# Reading an antibody interface with a TusA-related sulfurtransferase

An arginine projects from a strand of the target, a TusA-related sulfurtransferase from Thalassotalea, and meets both chains of an antibody Fv. It offers a binder two kinds of chemistry: a charged tip and a hydrocarbon stem.

Target sequence: MSILVWVYAMEYRYDGTQEKCPLPLVKTRVILNKMAQGDRCWVLLSDGGSKSDIPRYLKRKQIPHTITTLENNNIEIVITR

Starting binder: VH: QVQLVESGGGVVQPGRSLRLSCAASGFTFSSYYMHWVRQAPGKGLEWVAVIWPGGNNKYYTDSVKGRFTISRDNSKNTLYLQMNTLRAEDTAVYYCARSEYVQFIIIPTGLDVWGKGTTVTVSS VL: DIQMTQSPSSLSASVGDRVTITCRASQSIGRSLNWYQQKPGKAPKLLIYAASKLQSGVPSRFSGSGSGTDFTLTISSLQPEDFATYYCQQESWVRWTFGGGTKVEIK

The predicted pose of the binder on its target:
Amino acid sequence: MSILVWVYAMEYRYDGTQEKCPLPLVKTRVILNKMAQGDRCWVLLSDGGSKSDIPRYLKRKQIPHTITTLENNNIEIVITR
Amino acid sequence: QVQLVESGGGVVQPGRSLRLSCAASGFTFSSYYMHWVRQAPGKGLEWVAVIWPGGNNKYYTDSVKGRFTISRDNSKNTLYLQMNTLRAEDTAVYYCARSEYVQFIIIPTGLDVWGKGTTVTVSS
Amino acid sequence: DIQMTQSPSSLSASVGDRVTITCRASQSIGRSLNWYQQKPGKAPKLLIYAASKLQSGVPSRFSGSGSGTDFTLTISSLQPEDFATYYCQQESWVRWTFGGGTKVEIK
């Protein structure tokens, strides 16, 4: 049996500030499906619907994340798998 | 050849204003993040501000918030920094720099191109 | 804000020496760490991005390693043109922070 040791976590970034609900949620879910354990995803959002829907989705799926409100009222979500 | 050239530096008294410009050439300016980074005499580098390709997102280091405004004119391939209410601690060489924008990326790319800098001296 | 602590603040070395510079983040930044070289009177130059990836045109004697909070820049055999100040920088997208710098001087 060969054991491959993965020492390299991936960092994904998605700028969702130019898009409106539901597209940012759809794209975020695509990224989440590609993420391995230990990977991180940084999402920026401006749309009010997306700012509500994405955190609610992450909480429902019990996916660890942190949310920061930025000075221009965009939010940054950092998601860990 | 990719090039960034800053201008507009000078000597000014505290409380006054100054506007810096950065002329870009050799690349699609409207497709990049643009940044200002400063360096006080004998000191290290300090990131000042960033502006998104479309000009709609801007972020600043805490010490300049409310006093400095970053802006860009994509039709003129020019980045600006409006510096109001200048203080002695704003004395520095100011660099413009670019970083790659992609909506969806898997790794960071750093500040790959820098200008030569323009000097701002704030003294009484 | 993410604080970047760089050490040593300066070092003296001879041509041919192996030089190691370290950088520590106050919280995990994954691999979002870049290294720059700056010579006196010149603008900084990007050396390493994403912790370990060598920028085009940078000599292979430069290498970077680390993830999370602890990062290292290594110069495997110091050359005369490598006497400069080196900066690490975290790229957490909307909040960029440089380390304090490491000046590498000739012994």

All structures here are computed, and every outcome is a prediction drawn from a modelled interface rather than a measurement. Binder residues carry H: (heavy) or L: (light), numbered sequentially along each chain; unprefixed residues are the target's. Each variant is compared with the parent sequence, the best design so far.

## Variant 1: L:V94T

Could L:V94T give the binder a tighter hold on the target?

Result: No, a looser hold is predicted. In CDR-L3, L:Val94 rests against Leu70. Threonine replaces a methyl with a hydroxyl, but the variant cannot be placed reliably, so the cause is uncertain. The parent sequence stays.

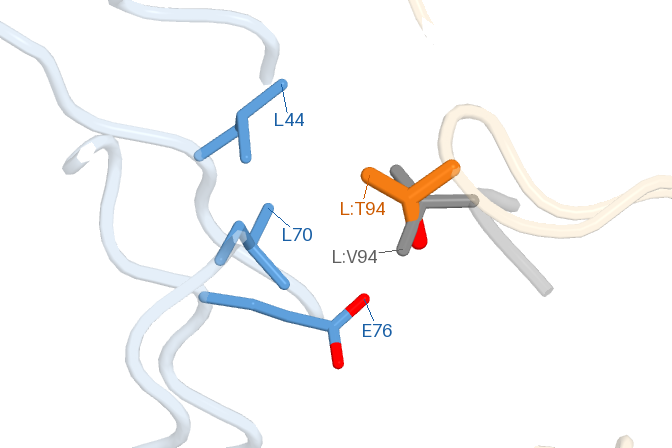
L:V94T beside Leu44, Leu70 and Glu76, with the old side chain gray, the new one orange and target residues blue. Only one of the repeated predictions is pictured each time, with dashes for its possible hydrogen bonds; the text counts only contacts that most of the models share.

## Variant 2: H:N57Y and H:Q103K

Does pairing H:N57Y with H:Q103K weaken or strengthen binding?

Result: It weakens predicted binding, and both edits are dropped. H:Asn57 in CDR-H2 hydrogen-bonds to Thr17, Asn72 and Asn74, while H:Gln103 in CDR-H3 bonds to Asp15 and Glu19. A ring and a cation may replace these amides poorly, though no dependable pose shows this.

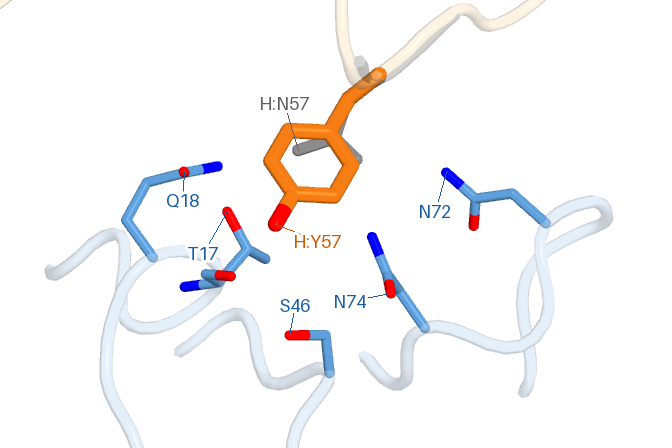
H:N57Y, laid onto the parent's pose, near Thr17, Gln18, Ser46, Asn72 and Asn74.

## Variant 3: H:F104D and L:S32N

If H:F104D and L:S32N were made, would binding suffer?

Result: Yes, it is expected to suffer, so neither is kept. H:Phe104 in CDR-H3 lies against Tyr14 and Ile31, and L:Ser32 in CDR-L1 hydrogen-bonds to Arg13. Aspartate seems ill suited to that greasy patch, but the new pose is uncertain and either edit could be responsible.

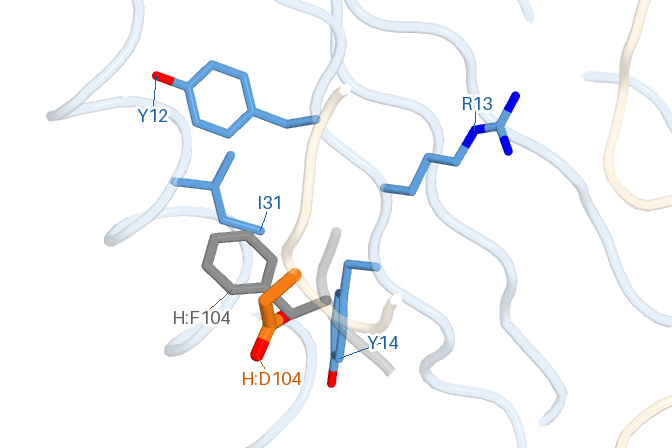
H:F104D with Tyr12, Arg13, Tyr14 and Ile31.

## Variant 4: H:V102G and H:P108L

Do H:V102G and H:P108L strengthen or weaken the complex?

Result: They greatly strengthen the modelled complex, and both are carried forward. In CDR-H3, H:Pro108 only grazes Arg13, whereas leucine settles against it; L:Glu91 loses its salt bridge to that arginine. Neither residue at H:102 has a steady target contact, though glycine may let the loop bend differently. The credit cannot be divided.

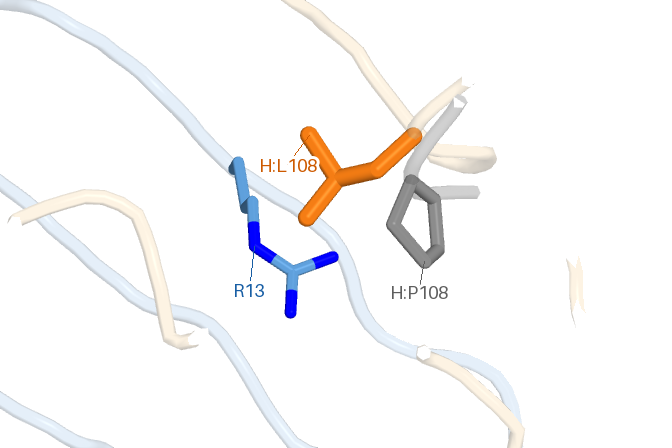
H:P108L beside Arg13.

## Variant 5: H:I106L and H:L108F

Would H:I106L and H:L108F strengthen the binder's grip?

Result: No, the predicted grip is far weaker, and the parent sequence stays. In CDR-H3, H:Leu106 keeps isoleucine's contact with Met10 and Tyr12 and adds a backbone hydrogen bond with Glu11. H:Phe108 still meets Arg13, but L:Trp93 loses contact with Trp42, suggesting that the new shapes disturb neighbouring packing.

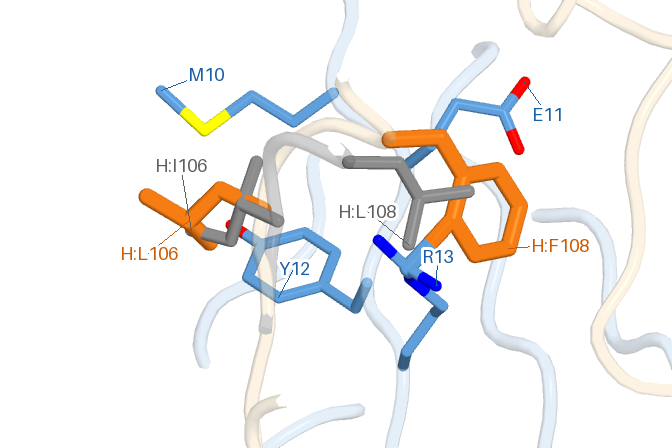
H:I106L and H:L108F with Met10, Glu11, Tyr12 and Arg13.

## Variant 6: H:L108E

Is H:L108E an upgrade?

Result: No, it is a predicted downgrade, so leucine remains. Glutamate still lies along Arg13 and adds a salt bridge to it. That bridge may not repay the cost of stripping water from a carboxylate.

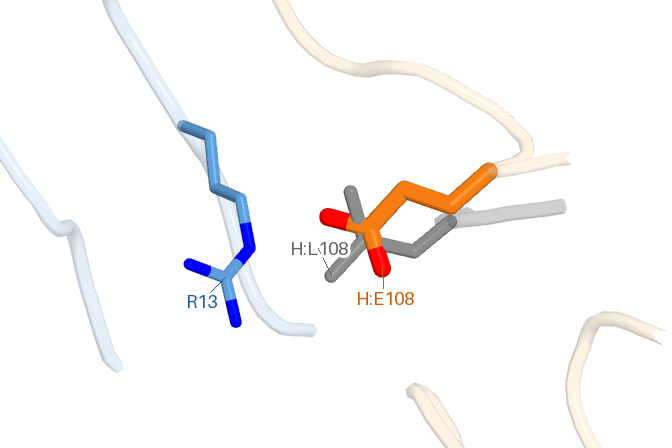
H:L108E beside Arg13.

## Variant 7: H:Q103K, H:L108P and L:V94T

Could H:Q103K, H:L108P and L:V94T tighten the hold?

Result: No, the computed hold is far looser, and none is kept. The replaced residues touch Tyr14, Asp15 and Glu19 (H:Gln103), Arg13 (H:Leu108) and Leu70 (L:Val94). Without a trustworthy pose, the loss cannot be traced to any one site.

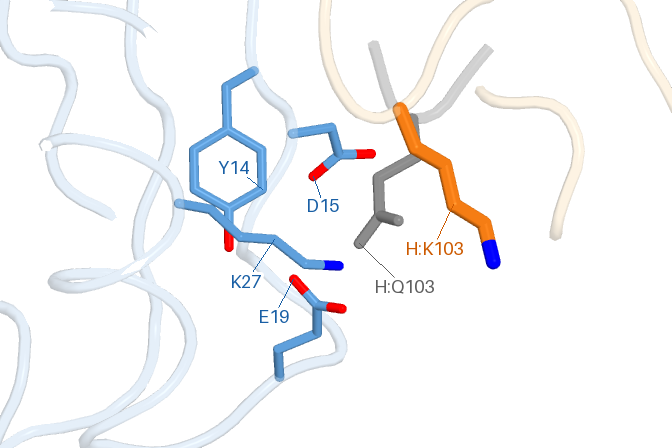
H:Q103K with Tyr14, Asp15, Glu19 and Lys27.

## Variant 8: H:T109P

Does H:T109P weaken or strengthen binding?

Result: It strengthens predicted binding and joins the parent sequence. Neither residue at this CDR-H3 position steadily touches the target, so contacts do not explain the gain. Proline restricts the backbone and may steady a useful loop shape.

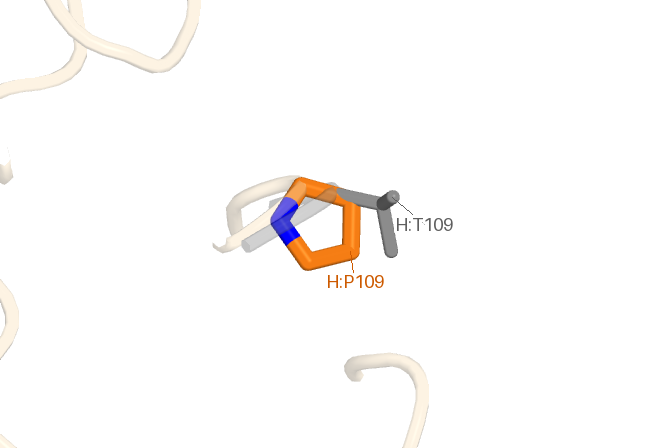
H:T109P, with no target residue close enough to draw.

## Variant 9: L:V94T

If L:V94T were made in this parent sequence, would binding suffer?

Result: No, it is predicted to hold steady, and valine stays. Valine touches Leu44 and Leu70, while the similarly shaped threonine keeps only Leu70. The contrast with variant 1 suggests that this edit's effect depends on the rest of the binder.

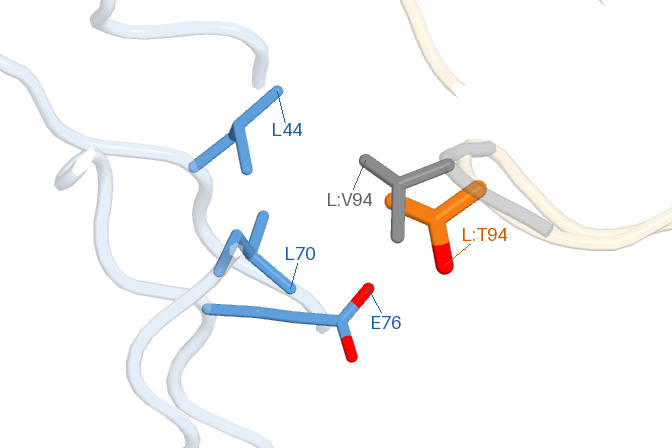
L:V94T with Leu44, Leu70 and Glu76.

## Variant 10: H:Q103Y, H:L108P and L:G30S

Do H:Q103Y, H:L108P and L:G30S strengthen or weaken the complex?

Result: They greatly weaken the modelled complex and are discarded. H:Tyr103 trades glutamine's bonds to Asp15 and Glu19 for a backbone bond with Tyr14. H:Pro108 scarcely reaches Arg13, and H:Phe104 leaves Lys27. A new hydrogen bond from L:Ser30 in CDR-L1 to Glu11 and the restored L:Glu91 bridge to Arg13 apparently cannot compensate.

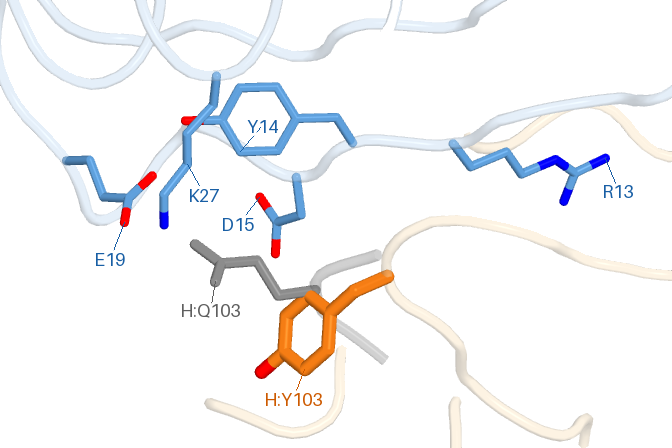
H:Q103Y with Arg13, Tyr14, Asp15, Glu19 and Lys27.

## Variant 11: H:N57T and H:L108I

Is H:N57T with H:L108I an upgrade?

Result: No, it is a computed downgrade and is set aside. H:Thr57 loses asparagine's hydrogen bond to Thr17 and only brushes Asn72 and Asn74, while H:Ile108 keeps contact with Arg13. Threonine's shorter reach is a plausible cause, though isoleucine's branching could also matter.

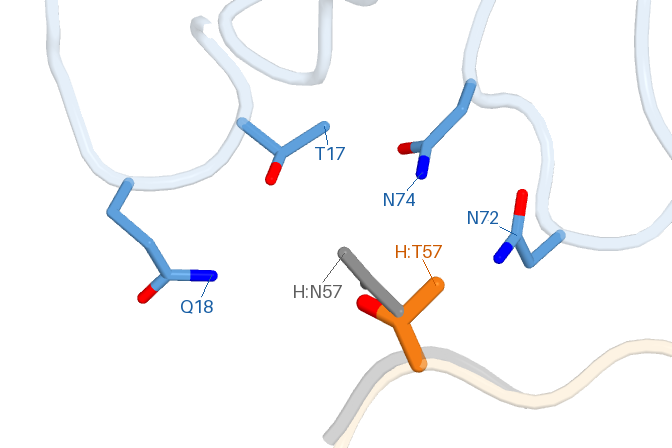
H:N57T with Thr17, Gln18, Asn72 and Asn74.

## Variant 12: H:Y33K and H:L108P

Could H:Y33K and H:L108P give a tighter hold?

Result: No, the predicted hold stays similar, and the parent sequence is unchanged. Position H:33 in CDR-H1 has no steady target contact either way. H:Pro108 largely withdraws from Arg13, while L:Glu91 regains its salt bridge and backbone hydrogen bond there, perhaps offsetting the loss. Leucine is thus dispensable in this combination.

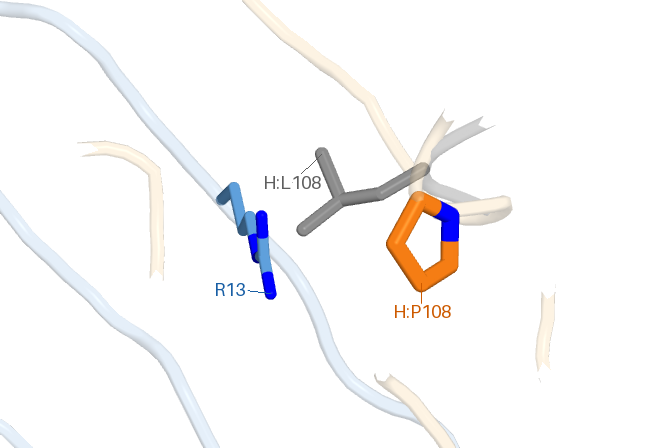
H:L108P beside Arg13.

## Variant 13: H:Y59Q, H:L108K and L:W93Y

Do H:Y59Q, H:L108K and L:W93Y weaken or strengthen binding?

Result: They sharply weaken predicted binding, and all are dropped. L:Trp93 in CDR-L3 spans Arg13 to Asp15 and Trp42 to Leu44, while H:Tyr59 in CDR-H2 covers Leu70 and Asn72. Smaller replacements may leave gaps, and H:Lys108 may repel Arg13, but the pose is too uncertain to tell.

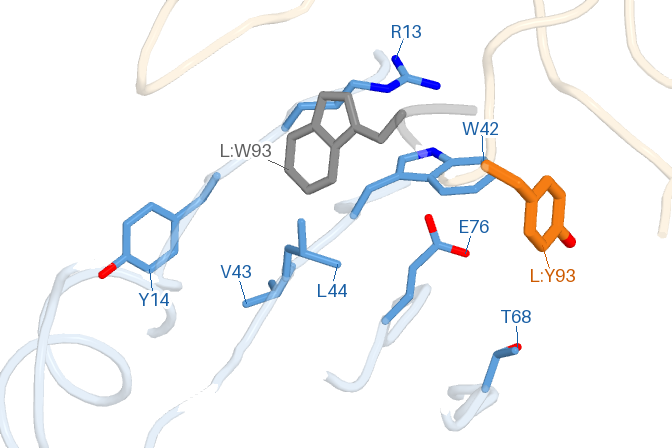
L:W93Y, laid onto the parent's pose, with Arg13, Tyr14, Trp42, Val43, Leu44, Thr68 and Glu76.

## Variant 14: L:R31I and L:S92M

If L:R31I and L:S92M were made, would binding suffer?

Result: No, it is expected to hold steady; neither edit is adopted. L:Ile31 in CDR-L1 gives up arginine's contact with Tyr8. In CDR-L3, L:Ser92 only skims Glu76, whereas methionine leans on Trp42. Hydrogen bonds also appear from H:Asn56 to Thr17 and H:Ile106 to Arg13, so gains and losses may cancel.

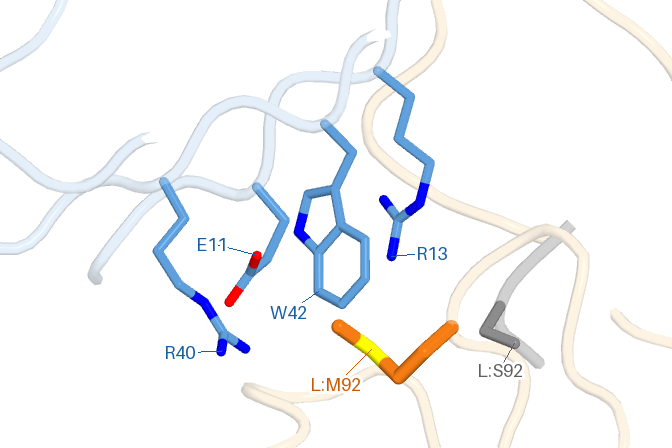
L:S92M with Glu11, Arg13, Arg40 and Trp42.

## Variant 15: H:Y33K, L:I29H and L:V94T

Do H:Y33K, L:I29H and L:V94T strengthen or weaken the complex?

Result: They strengthen the modelled complex, and all three enter the parent sequence. In CDR-L1, L:Ile29 hardly reaches Arg40, whereas histidine sets its ring against Trp42. H:Lys33 has no steady contact, and L:Thr94 eases away from Leu44 and Leu70. Hydrogen bonds form from H:Ile106 to Arg13 and L:Arg31 to Tyr8, while H:Tyr59 loses its bond to Asn74. The ring contact may explain the gain, but no variant isolates it.

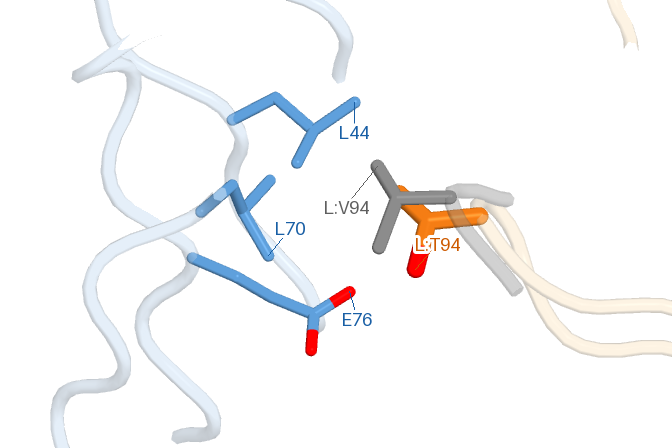
L:V94T near Leu44, Leu70 and Glu76.

## Variant 16: H:N57T, H:I105L and L:R95P

Would H:N57T, H:I105L and L:R95P strengthen the grip?

Result: No, the computed grip is much weaker, and none is kept. H:Thr57 loses the hydrogen bonds to Thr17 and Asn74. H:Leu105 in CDR-H3 retains the backbone bond with Arg13 but not the packing, and L:Pro95 in CDR-L3 forfeits a salt bridge to Glu71. H:Tyr59 also leaves Glu71 and Asn72. These losses apparently outweigh new hydrogen bonds elsewhere.

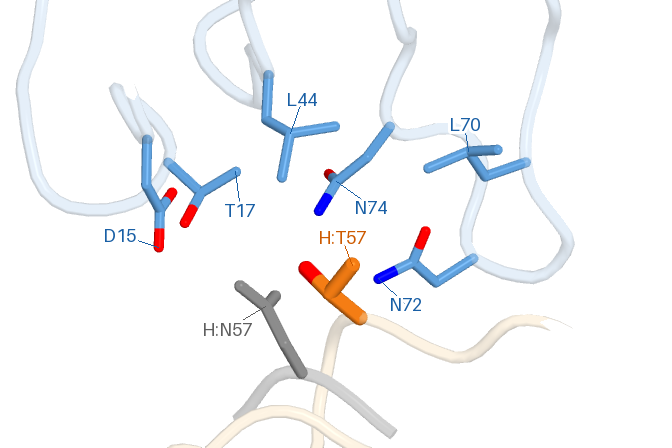
H:N57T with Asp15, Thr17, Leu44, Leu70, Asn72 and Asn74.

## Variant 17: H:Y59T and H:Y101D

Is H:Y59T with H:Y101D an upgrade?

Result: No, it is a large predicted downgrade, and both tyrosines stay. H:Tyr59 lies across Leu70 to Asn72, and H:Tyr101 in CDR-H3 hydrogen-bonds to Asp15. Threonine offers less surface and aspartate could repel Asp15, although no reliable pose confirms either idea.

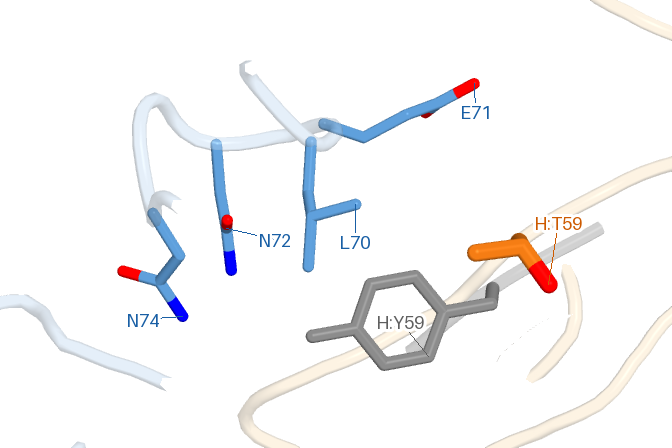
H:Y59T with Leu70, Glu71, Asn72 and Asn74.

## Variant 18: H:L108W

Could H:L108W give the binder a tighter hold?

Result: No, a far looser hold is predicted, so leucine stays. Tryptophan reaches beyond Arg13 to Glu11 and Trp42, and the L:Glu91 salt bridge returns. However, Arg13 loses hydrogen bonds with H:Ile106 and L:Ser32 and sits near the positive H:Lys33, while H:Tyr60 loses its bond to Glu71. The bulky ring probably displaces its neighbours.

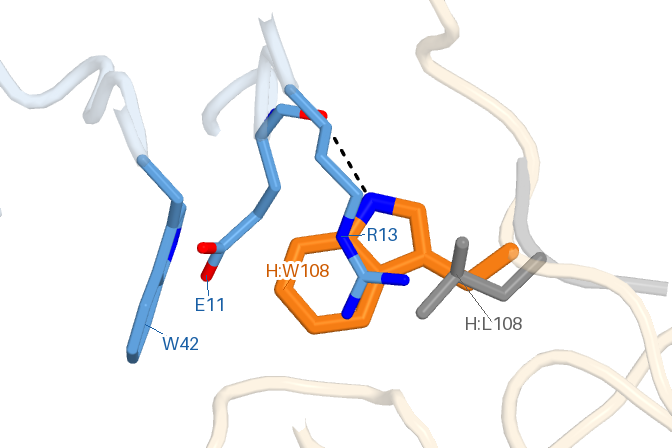
H:L108W with Glu11, Arg13 and Trp42.

## What this target wants

The best design is variant 15: VH: QVQLVESGGGVVQPGRSLRLSCAASGFTFSSYKMHWVRQAPGKGLEWVAVIWPGGNNKYYTDSVKGRFTISRDNSKNTLYLQMNTLRAEDTAVYYCARSEYGQFIIILPGLDVWGKGTTVTVSS VL: DIQMTQSPSSLSASVGDRVTITCRASQSHGRSLNWYQQKPGKAPKLLIYAASKLQSGVPSRFSGSGSGTDFTLTISSLQPEDFATYYCQQESWTRWTFGGGTKVEIK

It carries H:Y33K, H:V102G, H:P108L, H:T109P, L:I29H and L:V94T, and is predicted to bind far better than the start.

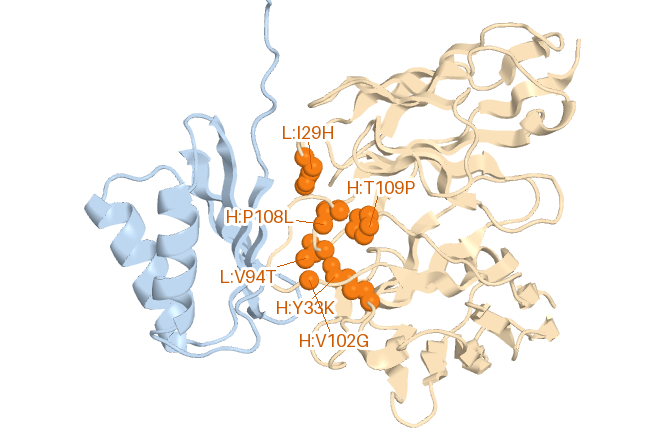
The final complex, with the target pale blue, the binder pale orange and side chains that differ from the start as orange spheres.

The predictions favor a CDR-H3 that follows the target from Arg13 to Asp15, with backbone bonds from H:Gln103 and H:Ile105, a hydrogen-bonding ring at H:Tyr101, and hydrophobic side chains at H:104 to H:106. Beside Arg13, leucine at H:108 fares better than glutamate or tryptophan, and proline at H:109 helps without steady contact.

They also favor broad aromatic cover from L:Trp93 and H:Tyr59, an amide at H:57 for Thr17 and Asn74, a cation at L:95 for Glu71, and possibly a ring at L:29 for Trp42, though these preferences rest on combined edits. The predictions argue against large rings at H:108, acids at H:101, H:104 or H:108, and replacing the amides at H:57 and H:103.